Shaping a nanobody for ribosomal protein L30e

A mostly helical surface that mixes methionine and leucine with serines and charged side chains poses a chemical problem: a binder has to cover the oily groups without depriving the polar ones of partners. This site lies on the 50S ribosomal protein L30e of a Candidatus Lokiarchaeota archaeon. Every structure here is computed, and every verdict on binding comes from assessing those models rather than from measurement.

Target sequence: MPKRGKSRSYQKAKRKRRTAKKKQFDVNKLINIAVKTGKTIIGTERLKKYITKESLELIILANNCPEEIRMSIELMNSSMEEKIEVFNYPFSSWELGAAAGKPFMIASMGLIDPGDSTLIQDLDKARKVVAPPT

Starting nanobody: QVQLVESGGGLVQAGGSLRLSCAASGYTFSIGAYGWYRQAPGKERELVAGILTSGGRTYYADSVKGRFTISRDNAKNTVYLQMNSLKPEDTAVYYCAAIDKSRGFRMYWGQGTQVTVSS

The predicted pose of the binder on its target:
Amino acid sequence: MPKRGKSRSYQKAKRKRRTAKKKQFDVNKLINIAVKTGKTIIGTERLKKYITKESLELIILANNCPEEIRMSIELMNSSMEEKIEVFNYPFSSWELGAAAGKPFMIASMGLIDPGDSTLIQDLDKARKVVAPPT
Amino acid sequence: QVQLVESGGGLVQAGGSLRLSCAASGYTFSIGAYGWYRQAPGKERELVAGILTSGGRTYYADSVKGRFTISRDNAKNTVYLQMNSLKPEDTAVYYCAAIDKSRGFRMYWGQGTQVTVSS
Repeated sequence: MPKRGKSRSYQKAKRKRRTAKKKQFDVNKLINIAVKTGKTIIGTERLKKYITKESLELIILANNCPEEIRMSIELMNSSMEEKIEVFNYPFSSWELGAAAGKPFMIASMGLIDPGDSTLIQDLDKARKVVAPPT
Repeated sequence: QVQLVESGGGLVQAGGSLRLSCAASGYTFSIGAYGWYRQAPGKERELVAGILTSGGRTYYADSVKGRFTISRDNAKNTVYLQMNSLKPEDTAVYYCAAIDKSRGFRMYWGQGTQVTVSS
């Protein structure tokens, strides 16, 4: 499902530089690969429980993640000795669910092991180019 | 089920101190974390300080490090924010938040208390 619809969209986004230059890599494909070949925590309750275990490499939040959920994750994560990196996924929880290959919406998820996905490497490259150091 | 009641806000001169309190009450709850957030007019609510009830680890926003201290009283289900060396930019409504582990790690909010720092 994500491959069919998103595949055509991804080819368009890759070919078109207008607003899509911030979409140089196919984030939905990379998330799908991480879910299929790696280890992920899906859902807000489980994610908050595991934040304190320091087993997470990345937290992914949909752009329509409810503010209460976002703030609760922020509180838990910010109070850790080593803060987990947060990726603000640029699309809704509906798209995040589809990218993960799930039949339900995903407001938040965690990545323990990216498997065969280059998601973390690609996000690190984007962060170093645009994000200020700190 | 958890109810949070803040107190201790008010008007204070720059350089002064203020202590906020937030008491948690209600039926059957288990708090995993407390946080103090603040919101100035026209700005987004921001996390100022947090504390995990397990282990006692704390967090402070860069803008308040060294000036603010979060603490809690285990017996009273109360969290405090000691605010020292207050600046006019600290003016905001301060909100207490708590995460209830017994209800799916749901976050609960107090009503807020106004802190106004005059120069």

Numbering is sequential along each chain, with no antibody scheme. Mutated positions belong to the binder, and the residues they touch belong to the target. Each variant is made from the working design, the best so far, and compared with it.

1. Binder L52 in CDR2 rests on target S79, while F105 in CDR3 lies against K48 and K49, its backbone hydrogen-bonded to K48. Does binding rise after L to N at position 52 and F to Y at position 105? Yes, it is predicted to rise, and both mutations enter the working design. N52 adds a hydrogen bond to the backbone of S79. Y105 keeps the old contacts and extends to T52 and M76, although binder Y59 loses touch with S79. Either the new polar pairing or the wider reach of the ring could explain the gain.

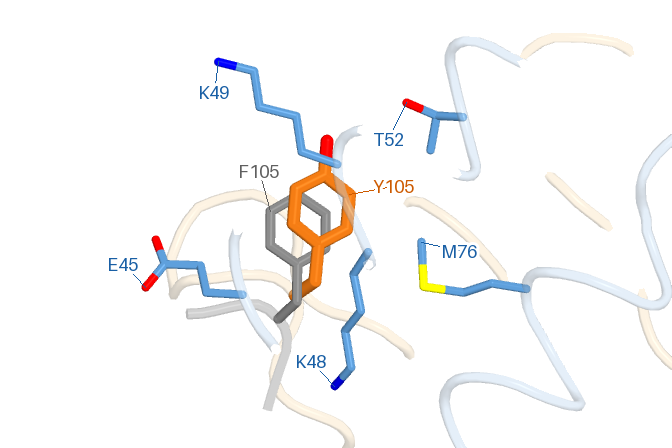
F to Y at position 105 beside target K48, K49, T52 and M76, with the old side chain gray, the new one orange and target residues blue. Here and below, any dashes link polar atoms that lie close in one sampled model; a bond that most other predictions lack is treated as absent in the text.

2. Binder R57 in CDR2 leans on target E81, and I99 in CDR3 sits against S72, L75 and M76. Do R to F at position 57 and I to V at position 99 reduce binding? Yes, predicted binding drops sharply, and the variant is discarded. The model cannot place it reliably on the target. Valine is one carbon shorter and may underfill the hydrophobic center, but this pair alone cannot separate the two mutations.

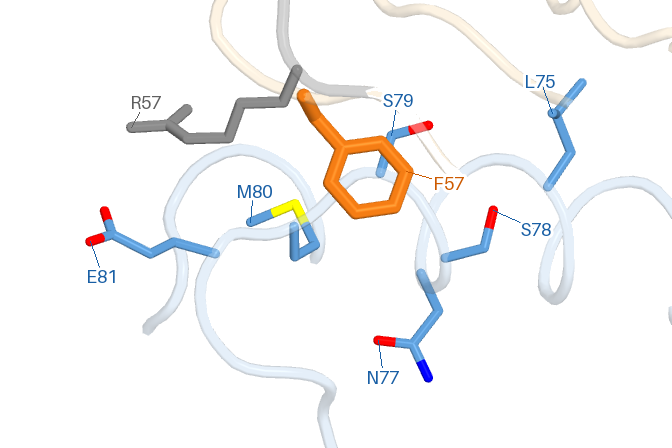
R to F at position 57 near target S79, M80 and E81, with the variant overlaid on the earlier pose.

3. Binder G35 in CDR1 only grazes target L75, which I99 also covers. Do G to R at position 35 and I to V at position 99 improve, impair or maintain binding? They likely impair it severely, so the working design stands. No dependable binding arrangement emerges. A long, charged arginine seems ill suited to a spot beside leucine, though the shortened side chain at 99 is also a suspect.

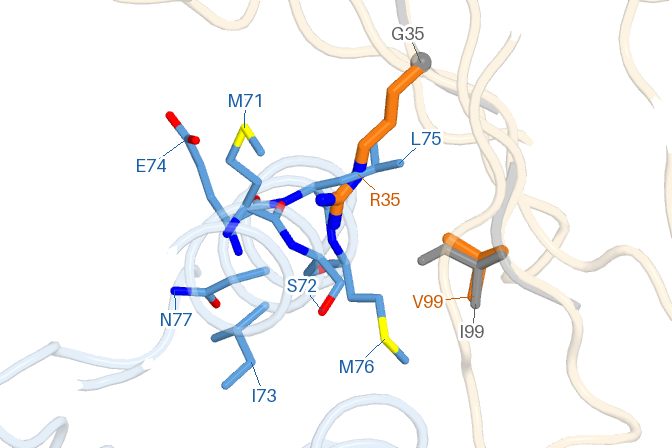
G to R at position 35 and I to V at position 99 near target S72, L75 and M76, superimposed on the earlier pose.

4. Binder A33 in CDR1 touches target L75, and Y59 in CDR2 touches S78. Which way does binding move with A to V at position 33 and Y to N at position 59? Upward: modelled binding improves, and both mutations are kept. V33 spans L75 and S79, while N59 stays against S78. Binder N52 no longer presses on S79 but retains its hydrogen bond. Valine plausibly fills space that alanine leaves open, although the smaller polar residue at 59 may contribute too.

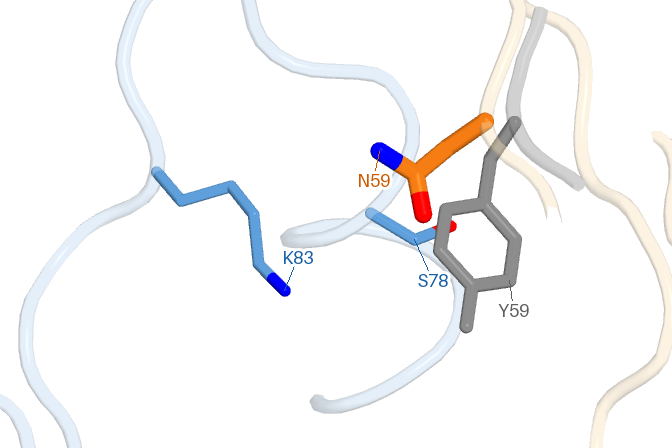
Y to N at position 59 beside target S78 and K83.

5. Binder V33 covers target L75 and S79, and R57 now lies along M80 and E81. With V to N at position 33 and R to K at position 57, does the nanobody bind more tightly? No, binding is predicted to be weaker, and neither mutation stays. N33 still touches L75 and hydrogen-bonds to S79, but K57 only skims S79, M80 and E81. An amide may be a poor cover for leucine, and lysine keeps the charge without reproducing arginine's broad contact.

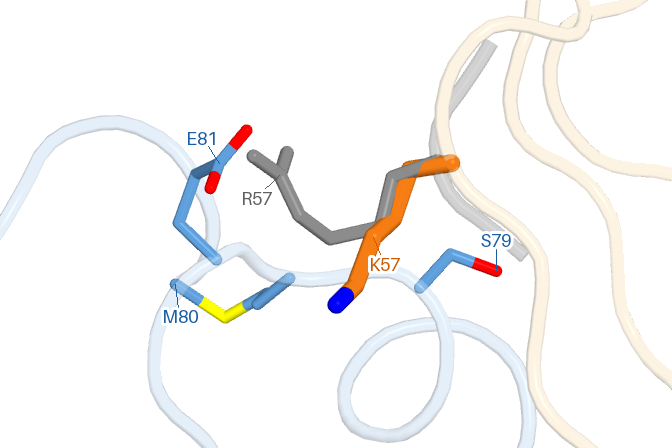
R to K at position 57 near target S79, M80 and E81.

6. Binder I99 meets target S72, L75 and M76, while Y105 contacts K48, K49, T52 and M76. How would binding shift with I to M at position 99 and Y to H at position 105? It would probably not shift, so the working design is unchanged. M99 keeps all of isoleucine's partners, suggesting that a flexible hydrophobic chain can serve here. H105 retains only M76, and binder M107 leaves M71. New framework contacts may compensate: binder E44 forms a salt bridge with target R70, and binder R45 makes backbone hydrogen bonds to E67 and R70.

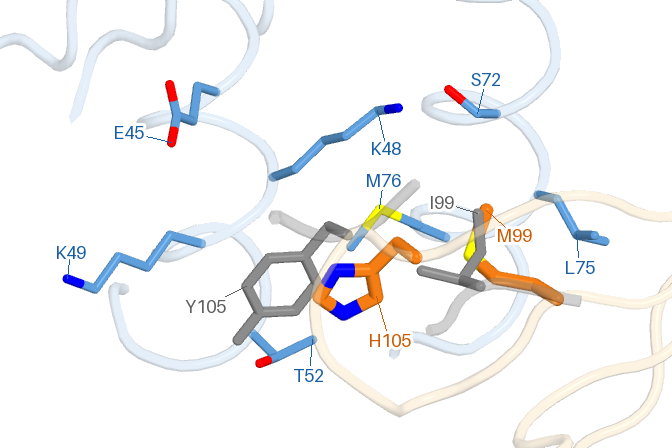
I to M at position 99 and Y to H at position 105 among target K48, K49, T52, S72, L75 and M76.

7. Binder N52 hydrogen-bonds to the backbone of target S79, with R57 nearby on M80 and E81. Does binding rise after N to Y at position 52 and R to L at position 57? No, it falls steeply in the prediction, and the pair is dropped. The variant has no well-defined position on the target. Tyrosine may be too bulky to take over the amide's hydrogen bond, though the effect of leucine cannot be separated out.

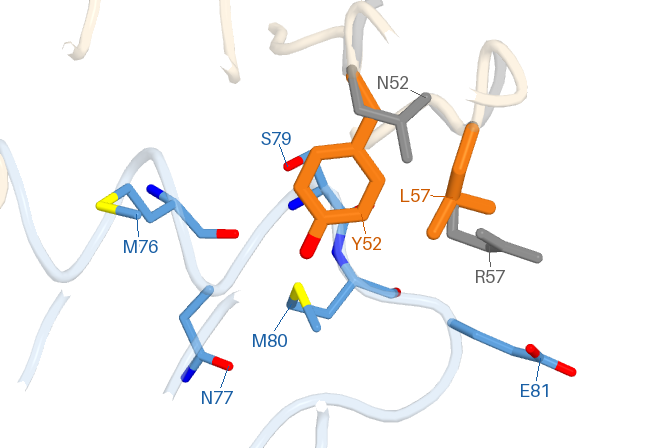
N to Y at position 52 and R to L at position 57 near target S79, M80 and E81, laid over the earlier pose.

8. In CDR3, binder Y105 lies across target K48, K49, T52 and M76, and M107 sits on M71, S72 and L75. Do Y to W at position 105 and M to K at position 107 reduce binding? Yes, the computed loss is large, and both are rejected. The model settles on no trustworthy complex. Lysine probably pays a price for bringing charge onto methionine and leucine, and the larger tryptophan ring may also fit badly.

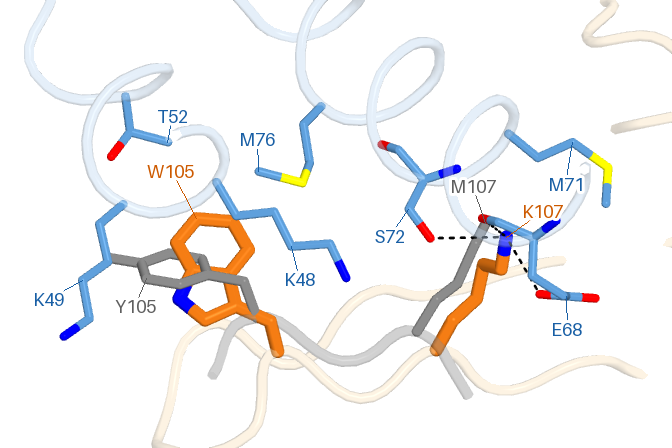
Y to W at position 105 and M to K at position 107 near target K48, K49, M71 and M76.

9. Binder V33 touches target L75 and S79, and I99 touches S72, L75 and M76. Do V to A at position 33 and I to T at position 99 improve, impair or maintain binding? They likely impair it greatly, and the working design stays. A33 scarcely reaches its partners, T99 keeps only L75, and binder Y105 loses both K49 and its hydrogen bond to K48. Shrinking both side chains, and making one polar, seems to leave the central helix poorly covered.

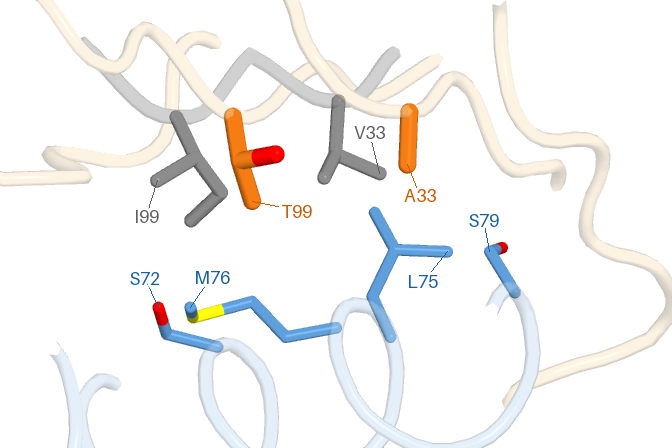
V to A at position 33 and I to T at position 99 beside target S72, L75, M76 and S79.

10. Binder I99 rests on target S72, L75 and M76, and Y105 links M76 with K48, K49 and T52. Which way does binding move with I to F at position 99 and Y to S at position 105? Downward: predicted binding deteriorates badly, and neither is retained. F99 touches only M76 and S105 only K48, a loss that a new backbone hydrogen bond from binder R45 to target E67 does not offset. The rigid ring may be the wrong shape for 99, while serine lacks tyrosine's reach.

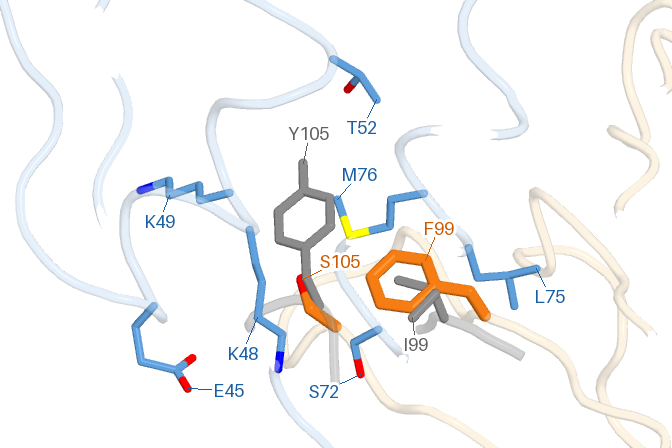
I to F at position 99 and Y to S at position 105 among target K48, K49, S72, L75 and M76.

11. Binder G35 brushes target L75, while I99 covers it along with S72 and M76. With G to T at position 35 and I to G at position 99, does the nanobody bind more tightly? No, expected binding is far weaker, and the variant is set aside. No reliable docking is found. Glycine removes the whole side chain at 99, presumably leaving a gap that threonine at 35 cannot fill.

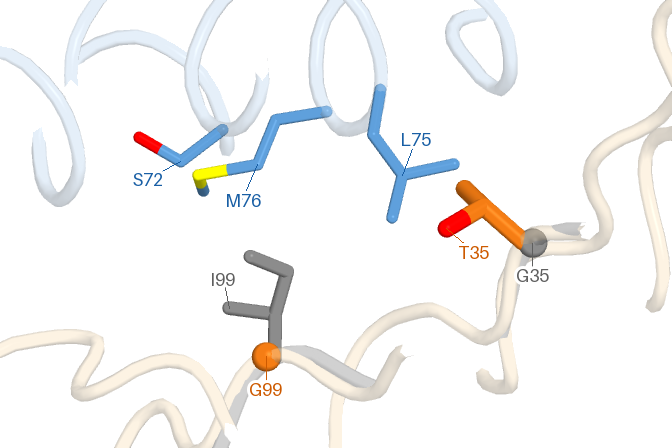
G to T at position 35 and I to G at position 99 near target S72, L75 and M76, overlaid on the earlier pose.

12. Binder Y34 in CDR1 hardly reaches target L75, and G50 in CDR2 only grazes L75 and S78. How would binding shift with Y to D at position 34 and G to I at position 50? It would likely weaken, so neither is adopted. D34 remains marginal, while I50 gains contact with L75, S78 and S79 and binder N59 loses S78. The contacts do not readily explain the decline. Isoleucine may crowd its neighbors, or aspartate may unsettle the binder itself.

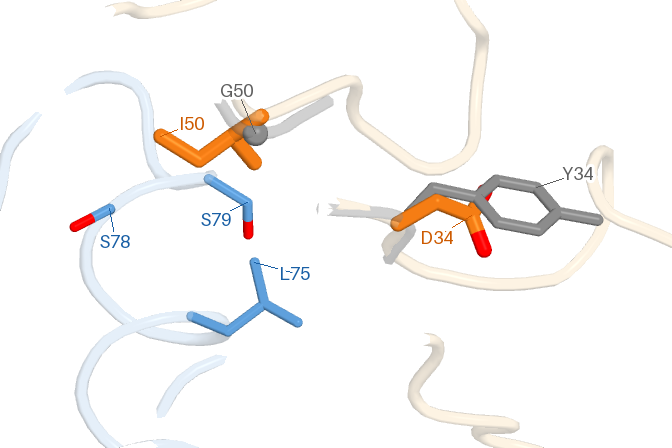
Y to D at position 34 and G to I at position 50 near target L75, S78 and S79.

13. Binder G35 sits at the fringe of target L75, and I99 lies on S72, L75 and M76. Does binding rise after G to P at position 35 and I to V at position 99? No, it is predicted to fall heavily, and the working design remains. The model offers no credible placement. Proline may distort the binder's backbone, but every variant carrying V99 has lost its footing, which points to valine without isolating it.

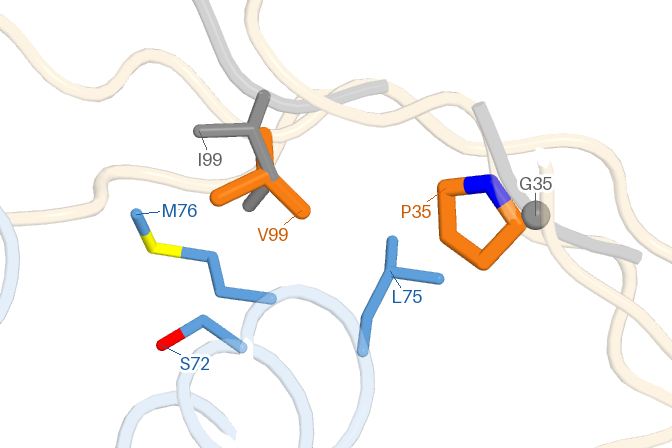
G to P at position 35 and I to V at position 99 near target S72, L75 and M76, superimposed on the earlier pose.

14. Binder F29 in CDR1 has no lasting contact with the target, and G50 lies just at the edge of L75 and S78. Do F to S at position 29 and G to S at position 50 reduce binding? No, they increase predicted binding, and both join the working design. S50 hydrogen-bonds to S78, and binder W109 gains a hydrogen bond to E68. A small hydroxyl appears to suit this spot better than isoleucine's bulk. S29 still makes no steady contact, though it could help indirectly.

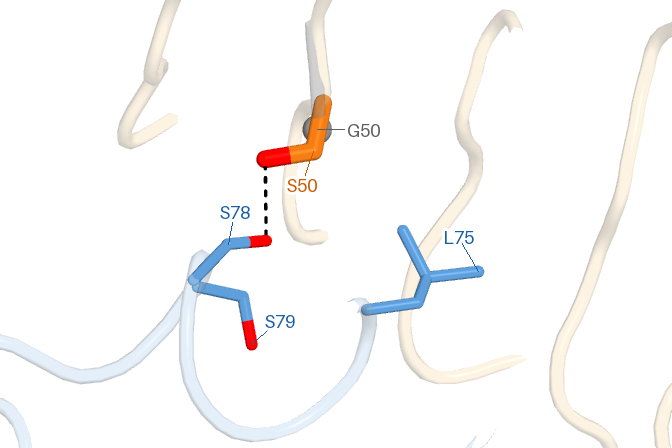
G to S at position 50 beside target L75, S78 and S79.

15. Binder R57 now forms a salt bridge with target E81, and G104 in CDR3 only skims E45 and K48. Do R to F at position 57 and G to T at position 104 improve, impair or maintain binding? They likely maintain it, and the working design is kept. F57 lies across S79, M80 and E81, while T104 just brushes E45. Broad contact apparently can replace the salt bridge, which casts further suspicion on V99 in variant 2.

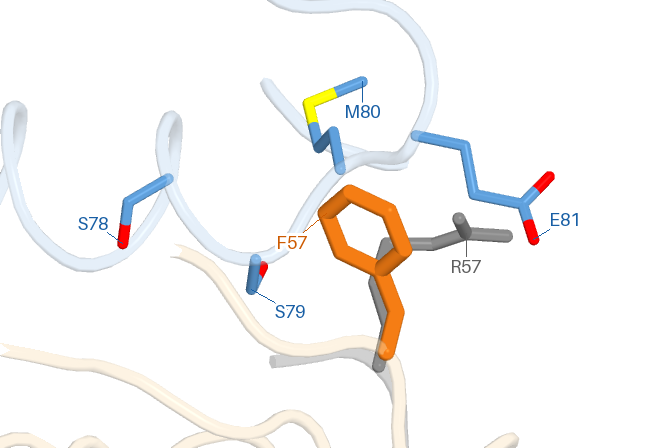
R to F at position 57 against target S78, S79, M80 and E81.

The best design overall is variant 14, predicted to bind far better than the start, with a confidently modelled interface. It carries S29, V33, S50, N52, N59 and Y105 as its mutations.

Final nanobody: QVQLVESGGGLVQAGGSLRLSCAASGYTSSIGVYGWYRQAPGKERELVASINTSGGRTNYADSVKGRFTISRDNAKNTVYLQMNSLKPEDTAVYYCAAIDKSRGYRMYWGQGTQVTVSS

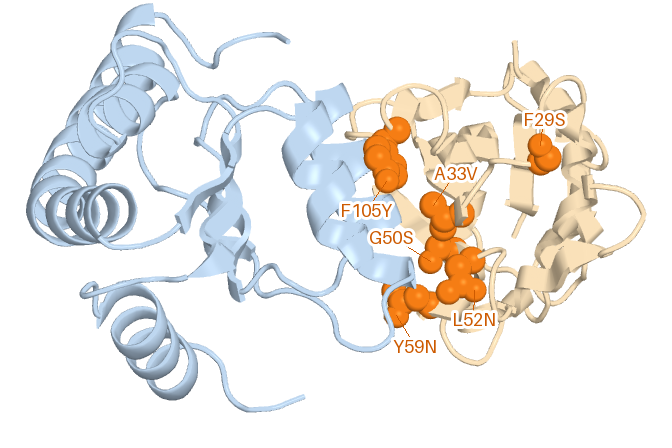
The final complex, with the target pale blue, the binder pale orange and side chains that differ from the start as orange spheres.

The predictions favor close hydrophobic cover over target M71, S72, L75 and M76. Binder position 99 appears to need isoleucine or methionine, supported by V33 and M107. The binder's framework completes this cover, with Y37, R45 and W109 on M71, L47 on E74 and L75, and hydrogen bonds from Y37 to the M71 backbone and from W109 to E68. Binder Y105 extends the interface to target K48 and K49, although histidine is tolerated there alongside M99.

Toward the end of the central helix, the models favor small polar side chains: binder S50 hydrogen-bonds to target S78, N52 to the S79 backbone and, in the final design, N59 to K83. Position 57 seems to need broad contact near target E81, from either arginine or phenylalanine.

Because mutations come in pairs, the warnings are inferences. The predictions argue against smaller, polar or aromatic residues at binder position 99, charge at 107 and extra bulk at 50 or 52. They also give no reason to replace G35, though it is only ever changed together with I99.